Fitting a nanobody to a bacterial Prevent-host-death family protein

The surface covered by this nanobody, on a bacterial Prevent-host-death family protein, combined a hydrophobic patch of valine, leucine and aromatic side chains with many glutamates and aspartates in the surrounding helices and loops. All the structures and effects on binding described here came from a structure prediction model, and none from a laboratory test.

Target sequence: MFEANCLEEQPADIVARVMEEQSPCFVTAREGVRGVLVPLDEVYTEVLETHPRVINALMKDLVRPGKDMAMYCVQVSMTDEQDAIRFTDEEGEPVLALVGAMRFLRWLEEENDEDSEEP

Starting nanobody: EVQLVESGGGLVQAGGSLRLFCAASGFPVGDHHMAWLRQAPGKRREWVALIAPSGKLIYAKSVKDRFTISRDNAKNTVSLQMNSLKPEDTAIYFCAKTTLLSLNHPESWGQGTQVTVSS

Co-folded model of the target and the binder:
């Protein structure tokens, strides 16, 4: 399980690690405020689709030095984690998302414990 | 001891079909996320097909509608049917025991089986 603290690590380095490893990373913005950066593929797009609201944003804003990543972590942690953020690259390709940590963990448990209704 | 043994690879012309087999021992395949990953020359190993314990099937965008993952819990095997093969499908294919947290970094995988698609 990959973890990062966006107050101690540069946002660009955190994102680079997620993209290199193609694995989720739990990001702590401050005490009690956590999001999960997920690389968008056919598996993790499903967790994104469980959210009532998906906000579109740019990768360049996510990786910018400063508090933008921490602000996004606050956004996805609020309001029962109803919001997720989908990040696109310079060419408009969705490549990454940020979701609330508790909703992500619940999604993991549901995928491990339930029978599929698929044919 | 966990073991995974892939077989069924070979040389096939573009447009052709091939079926890969994976014999697992040391654990029941039905209790875990099982995946096929592939590694093309000069590229990273990446998942292409996944079967969840629930039976849910998920495919990478590049192989969707052409590849079918299946498992046989009684024989403890996992299979990959590959249709409409393309030269870009050329890779070493690995059967893996994995998780949703580490799809591209599986807990266990086999030695792999080579698939070569000629134009």
């Amino acid at each position: 399980m990959f973890e990062a603290n966006c107050l101690e690590e540069q946002p660009a380095d955190i994102v680079a690690r997620v993209m290199e490893e193609q694995s989720p990373c739990f990001v702590t913005a401050r005490e009690g405020v956590r999001g999960v950066l997920v690389p968008l593929d056919e598996v993790y797009t499903e967790v994104l689709e469980t959210h009532p609201r998906v906000i579109n944003a740019l990768m360049k804003d996510l990786v910018r030095p400063g508090k933008d990543m921490a602000m996004y972590c606050v956004q996805v942690s609020m309001t029962d984690e109803q919001d997720a953020i989908r990040f696109t690259d310079e060419e408009g390709e969705p490549v990454l998302a940020l979701v609330g940590a508790m909703r992500f963990l619940r999604w993991l448990e549901e995928e491990n414990d339930e029978d599929s209704e698929e044919p | 001891e966990v073991q995974l043994v892939e077989s069924g690879g070979g040389l096939v012309q573009a447009g052709g079909s091939l079926r890969l087999f994976c014999a697992a021992s040391g654990f029941p395949v039905g209790d875990h996320h099982m995946a096929w990953l592939r590694q093309a020359p000069g590229k990273r190993r990446e998942w292409v097909a996944l079967i969840a314990p629930s039976g849910k099937l998920i495919y990478a965008k590049s192989v969707k509608d052409r590849f079918t993952i299946s498992r046989d819990n009684a024989k403890n095997t996992v299979s990959l049917q590959m249709n409409s093969l393309k030269p870009e499908d050329t890779a070493i294919y690995f059967c893996a025991k994995t998780t949703l947290l580490s799809l591209n970094h599986p807990e266990s995988w086999g030695q792999g089986t080579q698939v070569t698609v000629s134009s």

Residues were numbered sequentially along each chain, without an antibody numbering scheme. At the start, the binder's CDR3 loop laid L100, L101 and L103 across target V43, Y44, F104, W107 and L108. Binder W47 in the framework and I58 in CDR2 rested on target E42 and V43, while binder R44 and K56 formed salt bridges with target E20 and E46, respectively. Each trial was compared with the template, meaning the best design up to that point.

1. L103M replaced a CDR3 leucine that lay against target V43 and Y44. The mutation was expected to reduce affinity. The variant could not be placed reliably on the target, so its contacts were unknown, but leucine's compact, branched shape may have suited this spot better than a flexible methionine.

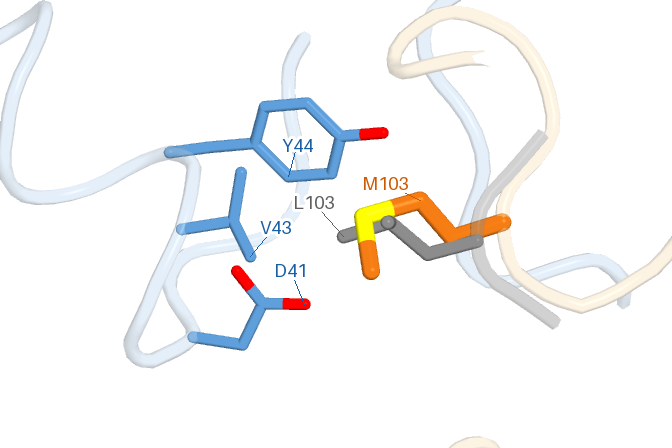
L103M is shown near target D41, V43 and Y44, with the old side chain in gray, the new one in orange and target residues in blue. In every panel, a dashed line is a polar contact in that particular model; a bond that most other predictions lack is treated as absent in the text.

2. H105Y changed a CDR3 histidine that leaned on target E21 and hydrogen bonded to both its side chain and its backbone. Predicted affinity fell. No dependable arrangement of the complex emerged, and the longer tyrosine was perhaps unable to reproduce the hydrogen bonding geometry of the histidine ring.

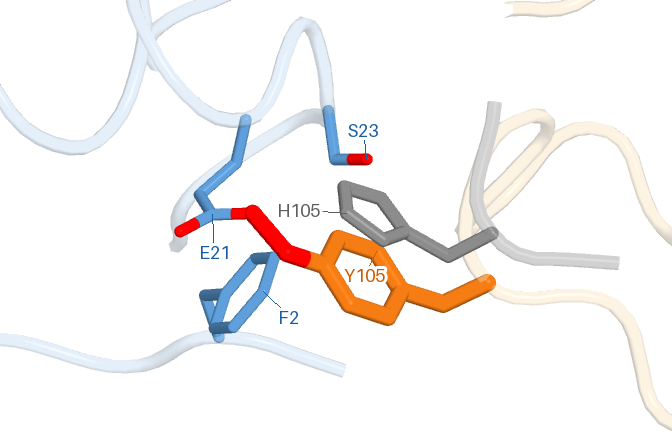
H105Y is shown with target F2, E21 and S23.

3. S102K put a lysine in place of a CDR3 serine that only grazed target S23 and Y44. This was expected to enhance affinity greatly, and the variant became the template. The lysine itself merely brushed target D115, but the nanobody shifted: binder L101 reached target P24, binder N104 hydrogen bonded to the backbone of target Q22, and binder H105 bonded to target S23, while binder L103 left target Y44. The gain may have come from this reseating and from longer-range attraction to the acidic surface.

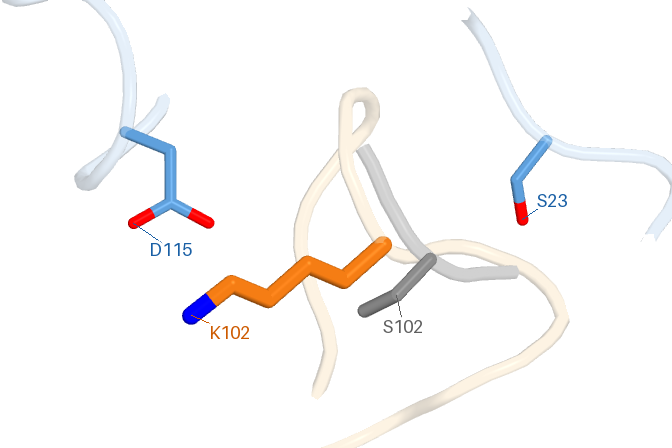
S102K appears beside target S23 and D115.

4. K102H exchanged that lysine, with its faint contact to target D115, for histidine. The change was computed to be unfavorable. Histidine settled against target M1, and binder L103 regained target Y44. Because histidine is mostly uncharged at neutral pH, the added packing probably failed to repay the loss of a positive charge.

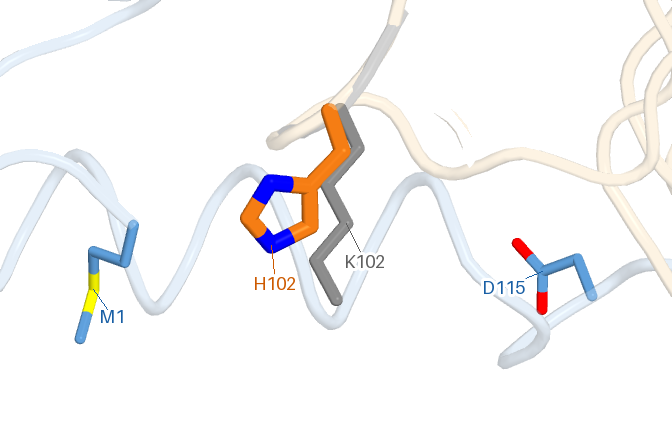
K102H is drawn with target M1 and D115.

5. A52K lengthened a CDR2 alanine that had no lasting contact with the target. It was predicted to be advantageous and joined S102K in the template. The new lysine formed salt bridges with target E46 and E111, apparently putting an idle position to work between acids that alanine could neither reach nor complement.

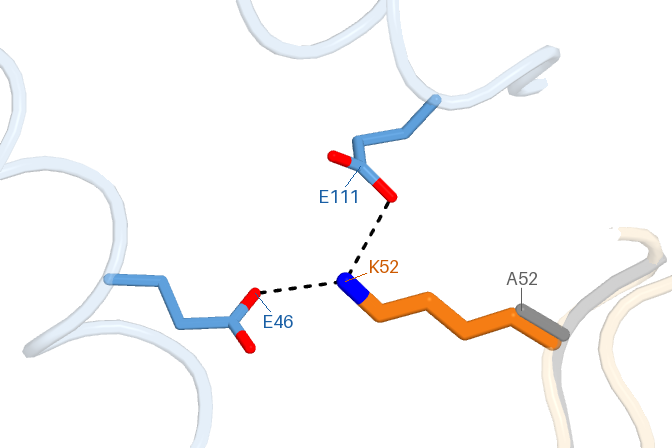
A52K is shown with target E46 and E111.

6. I58T+L100F+L103F altered CDR2 and CDR3 together. Binder I58 had covered target E42 and V43, and binder L103 had also touched V43. Binder L100 had rested on target W107 and E111, its backbone hydrogen bonded to target Y44. The predicted effect was strongly negative. No trustworthy complex was obtained. Trimming one hydrophobic side chain and enlarging two may have spoiled the fit, though no single mutation could be blamed.

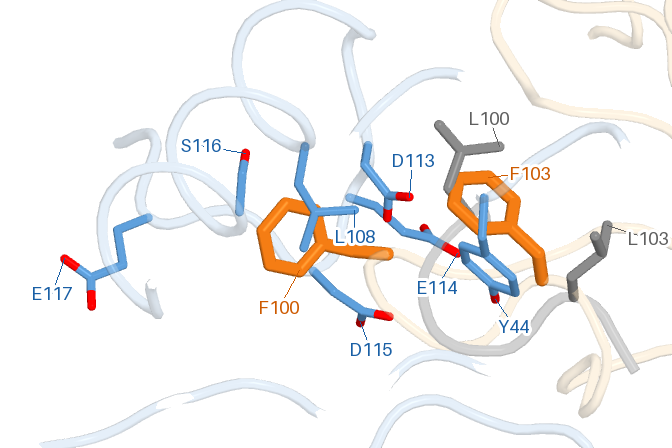
L100F+L103F, with the variant overlaid on the earlier design's pose, is shown among target Y44, L108 and D113 through E117.

7. L101R introduced a charge at a CDR3 leucine nestled among target M1, P24, F104 and L108. Predicted affinity fell sharply, and the nanobody's placement became uncertain. In this template, arginine probably gave up hydrophobic packing without finding a polar partner to compensate.

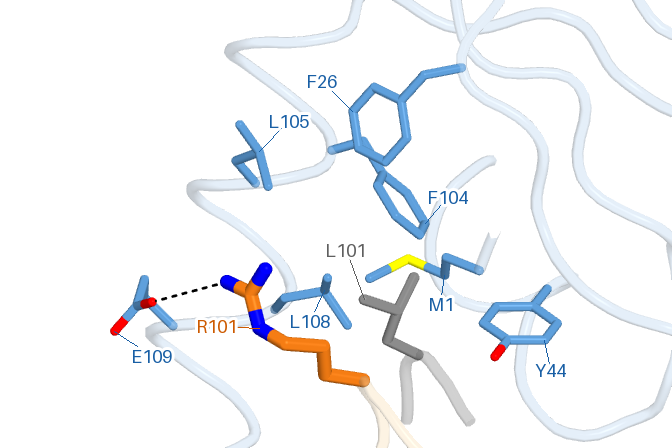
L101R is drawn with target residues including M1, F26, F104 and L108.

8. L50Q made a polar residue of a CDR2 leucine that lay just within reach of target V43. It was predicted to be highly damaging, and no reliable binding geometry was found. So light a contact did not explain the loss, although the leucine may have supported neighboring binder side chains.

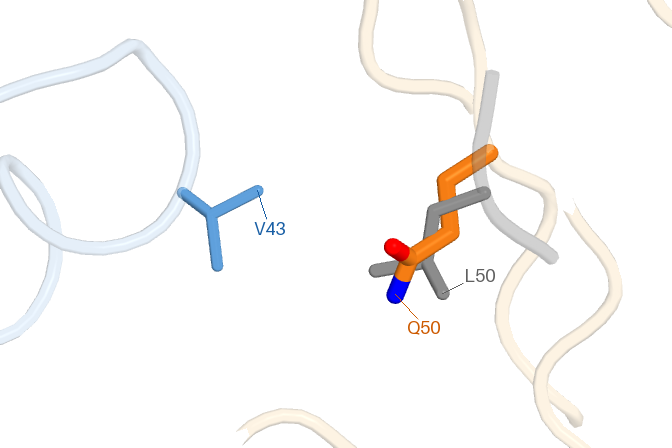
L50Q appears next to target V43.

9. L100F+L101I+N104L reworked CDR3. The two leucines had covered the target surface that included F104, W107 and L108, and binder N104 had hydrogen bonded to the backbone of target Q22. The combination was computed to be very unfavorable. Without a credible complex the cause stayed open: either the altered hydrophobic shapes or the loss of the asparagine's amide could have contributed.

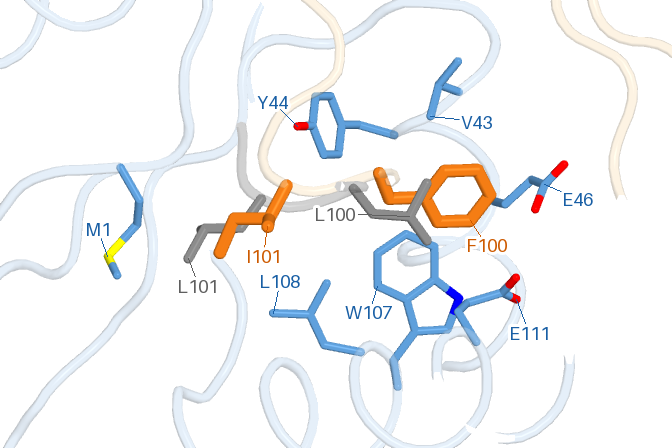
L100F+L101I is shown with target residues including Y44, W107, L108 and E111.

10. H105K replaced the histidine that now hydrogen bonded to both target E21 and S23. It was expected to reduce affinity substantially. Lysine made a salt bridge with target E21, but the histidine's hydrogen bonds and packing disappeared. Taken with H105Y, this suggested that a precise fit mattered more here than either charge or an aromatic ring alone.

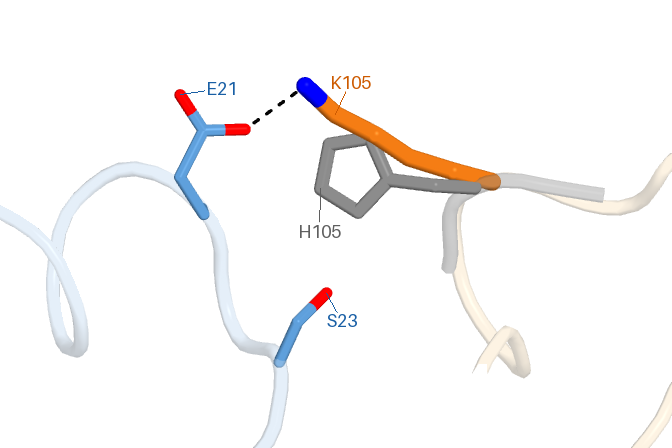
H105K is drawn beside target E21 and S23.

11. K102N substituted a neutral amide for the CDR3 lysine, which held no persistent target contact in this template. Predicted affinity fell steeply. Asparagine found no partner either, while binder R44 gained a salt bridge to target E20 and binder S54 met target E114. These contacts did not account for the result, but lost attraction to the acidic target was again plausible.

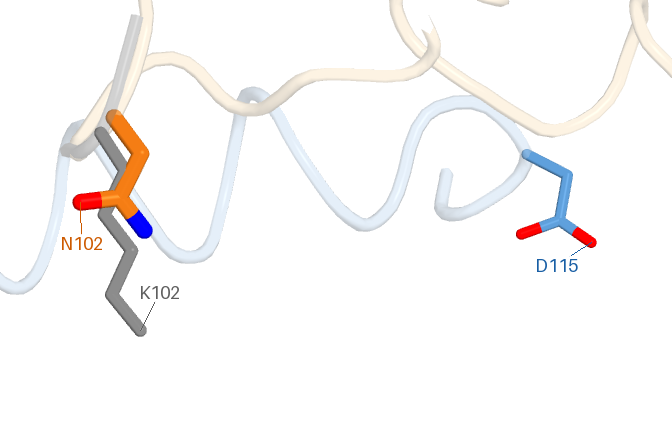
K102N is shown with target D115.

12. H33Y+K97N+H105T changed binder H33 in CDR1, which touched target N112, binder K97 in CDR3, which paired with target E114, and the histidine bonded to target E21 and S23. The set was predicted to be severely damaging. The complex could not be modelled with confidence. Removing a salt bridge along with the histidine's hydrogen bonds was a likely cause, though their shares could not be separated.

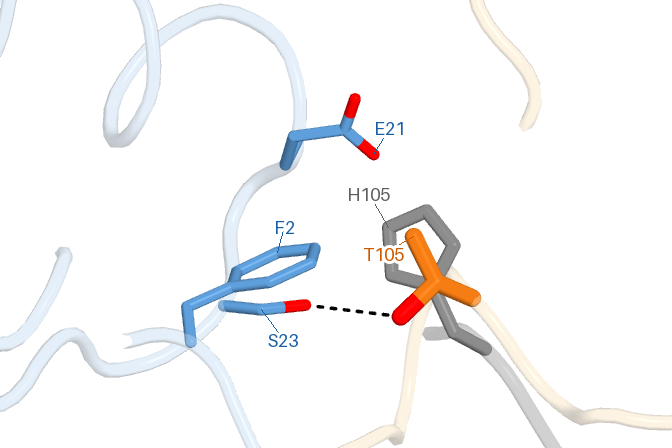
H105T appears with target F2, E21 and S23.

13. K52N+Y59K+H105P replaced the lysine bridging target E46 and E111, a CDR2 tyrosine that skimmed target E42, and once more the histidine at target E21 and S23. The predicted effect was large and negative, with no convincing placement on the target. The new lysine presumably could not offset the removal of established polar contacts, and proline may also have distorted CDR3.

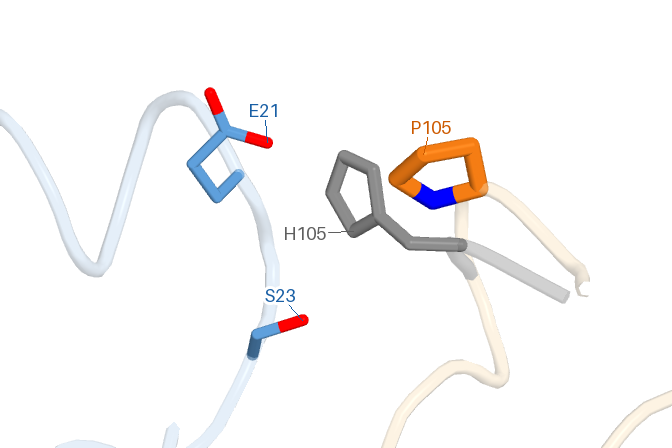
H105P is shown near target E21 and S23.

14. P53K+T98V+L101R changed a CDR2 proline and a CDR3 threonine that lightly touched target E111 and E114, respectively, along with the leucine on target M1, P24, F104 and L108. Predicted affinity rose, and all three mutations entered the template. Binder K53 lay against target N112 and hydrogen bonded to its backbone, while binder V98 had no stable contact. Binder R101 ran along target F26 and L108, formed a salt bridge with target D115, and bonded to the backbone of target D115 and E117. Binder H33 and L100 also picked up target D113. Since L101R alone had been computed to be very unfavorable, one or both companions probably helped the arginine engage the target's acidic tail.

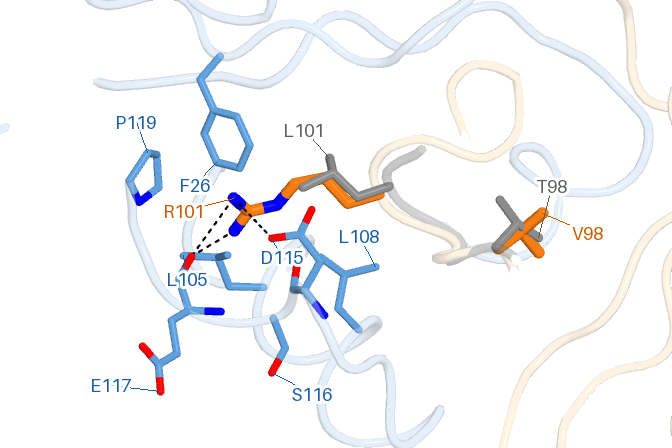
L101R+T98V is drawn with target residues including F26, L108, D115 and E117.

15. Y59H+L100M+K102M altered the tyrosine at the edge of target E42, the leucine on target W107, E111 and D113, and the lysine that now touched target F2 and paired with target D115. The result was computed to be unfavorable. Binder H59 and M100 kept their predecessors' contacts, but binder M102 lay on target M1 and F2 without the salt bridge, and binder R101 traded target F26 for M1. The lost charge was the likeliest cause given the earlier trials, although this one did not isolate it.

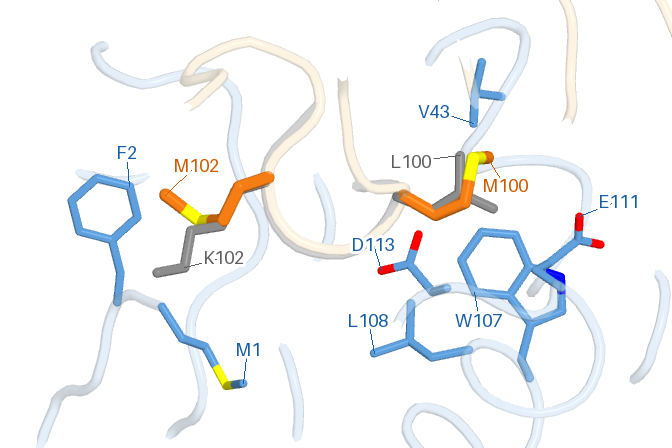
L100M+K102M is shown with target residues including M1, F2, W107, E111 and D113.

16. L103Y enlarged the leucine that sat on target V43 and hydrogen bonded through its backbone to target Y44. It was expected to reduce affinity markedly. Tyrosine hydrogen bonded to target D41 and covered V43 and Y44, but binder H33, W47 and K102 lost their packing against target D113, D41 and F2, respectively. The larger ring seemed to gain local contacts at the expense of the wider fit.

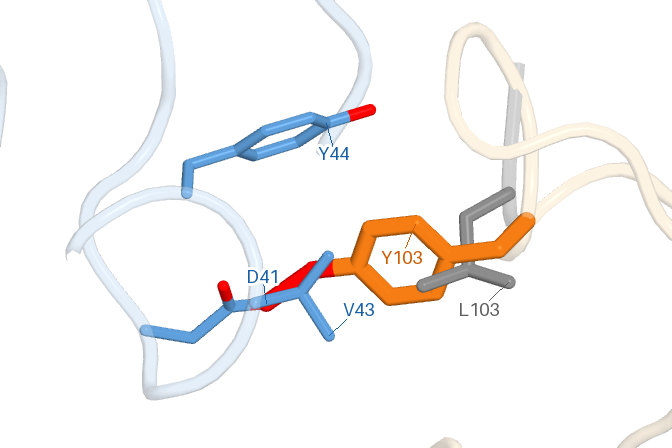
L103Y appears beside target D41, V43 and Y44.

The best design was the template from trial 14, carrying A52K+P53K+T98V+L101R+S102K. Its interface was modelled with confidence, and its predicted affinity was far above that of the starting nanobody.

Final nanobody: EVQLVESGGGLVQAGGSLRLFCAASGFPVGDHHMAWLRQAPGKRREWVALIKKSGKLIYAKSVKDRFTISRDNAKNTVSLQMNSLKPEDTAIYFCAKVTLRKLNHPESWGQGTQVTVSS

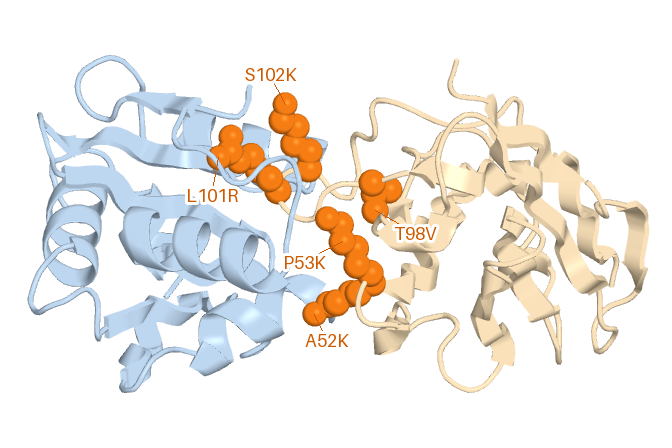
The whole final complex is shown with the target in pale blue, the binder in pale orange and the side chains that differ from the start as orange spheres.

The predictions favored a binder with a closely fitted hydrophobic center surrounded by well-placed positive charges. In the center, binder L100 lay on target W107, while binder L103, W47 and I58 gathered around target V43. Around them, binder K52 bridged target E46 and E111, and binder R44, K56 and K97 paired with target E20, E46 and E114, respectively. Lysine was preferred at binder position 102 even when it lacked a fixed partner. Arginine at binder position 101 engaged the acidic tail, but was favored only in the company of K53 and V98. At binder position 105, histidine's hydrogen bonds to target E21 were preferred even to a salt bridge.

The changes to avoid, according to the predictions, were methionine or an aromatic ring at binder position 103, glutamine in place of L50, a neutral residue at 102, and every tested replacement of H105. Even on so acidic a target, added positive charge was computed to help only where it suited the surrounding packing and hydrogen bonds.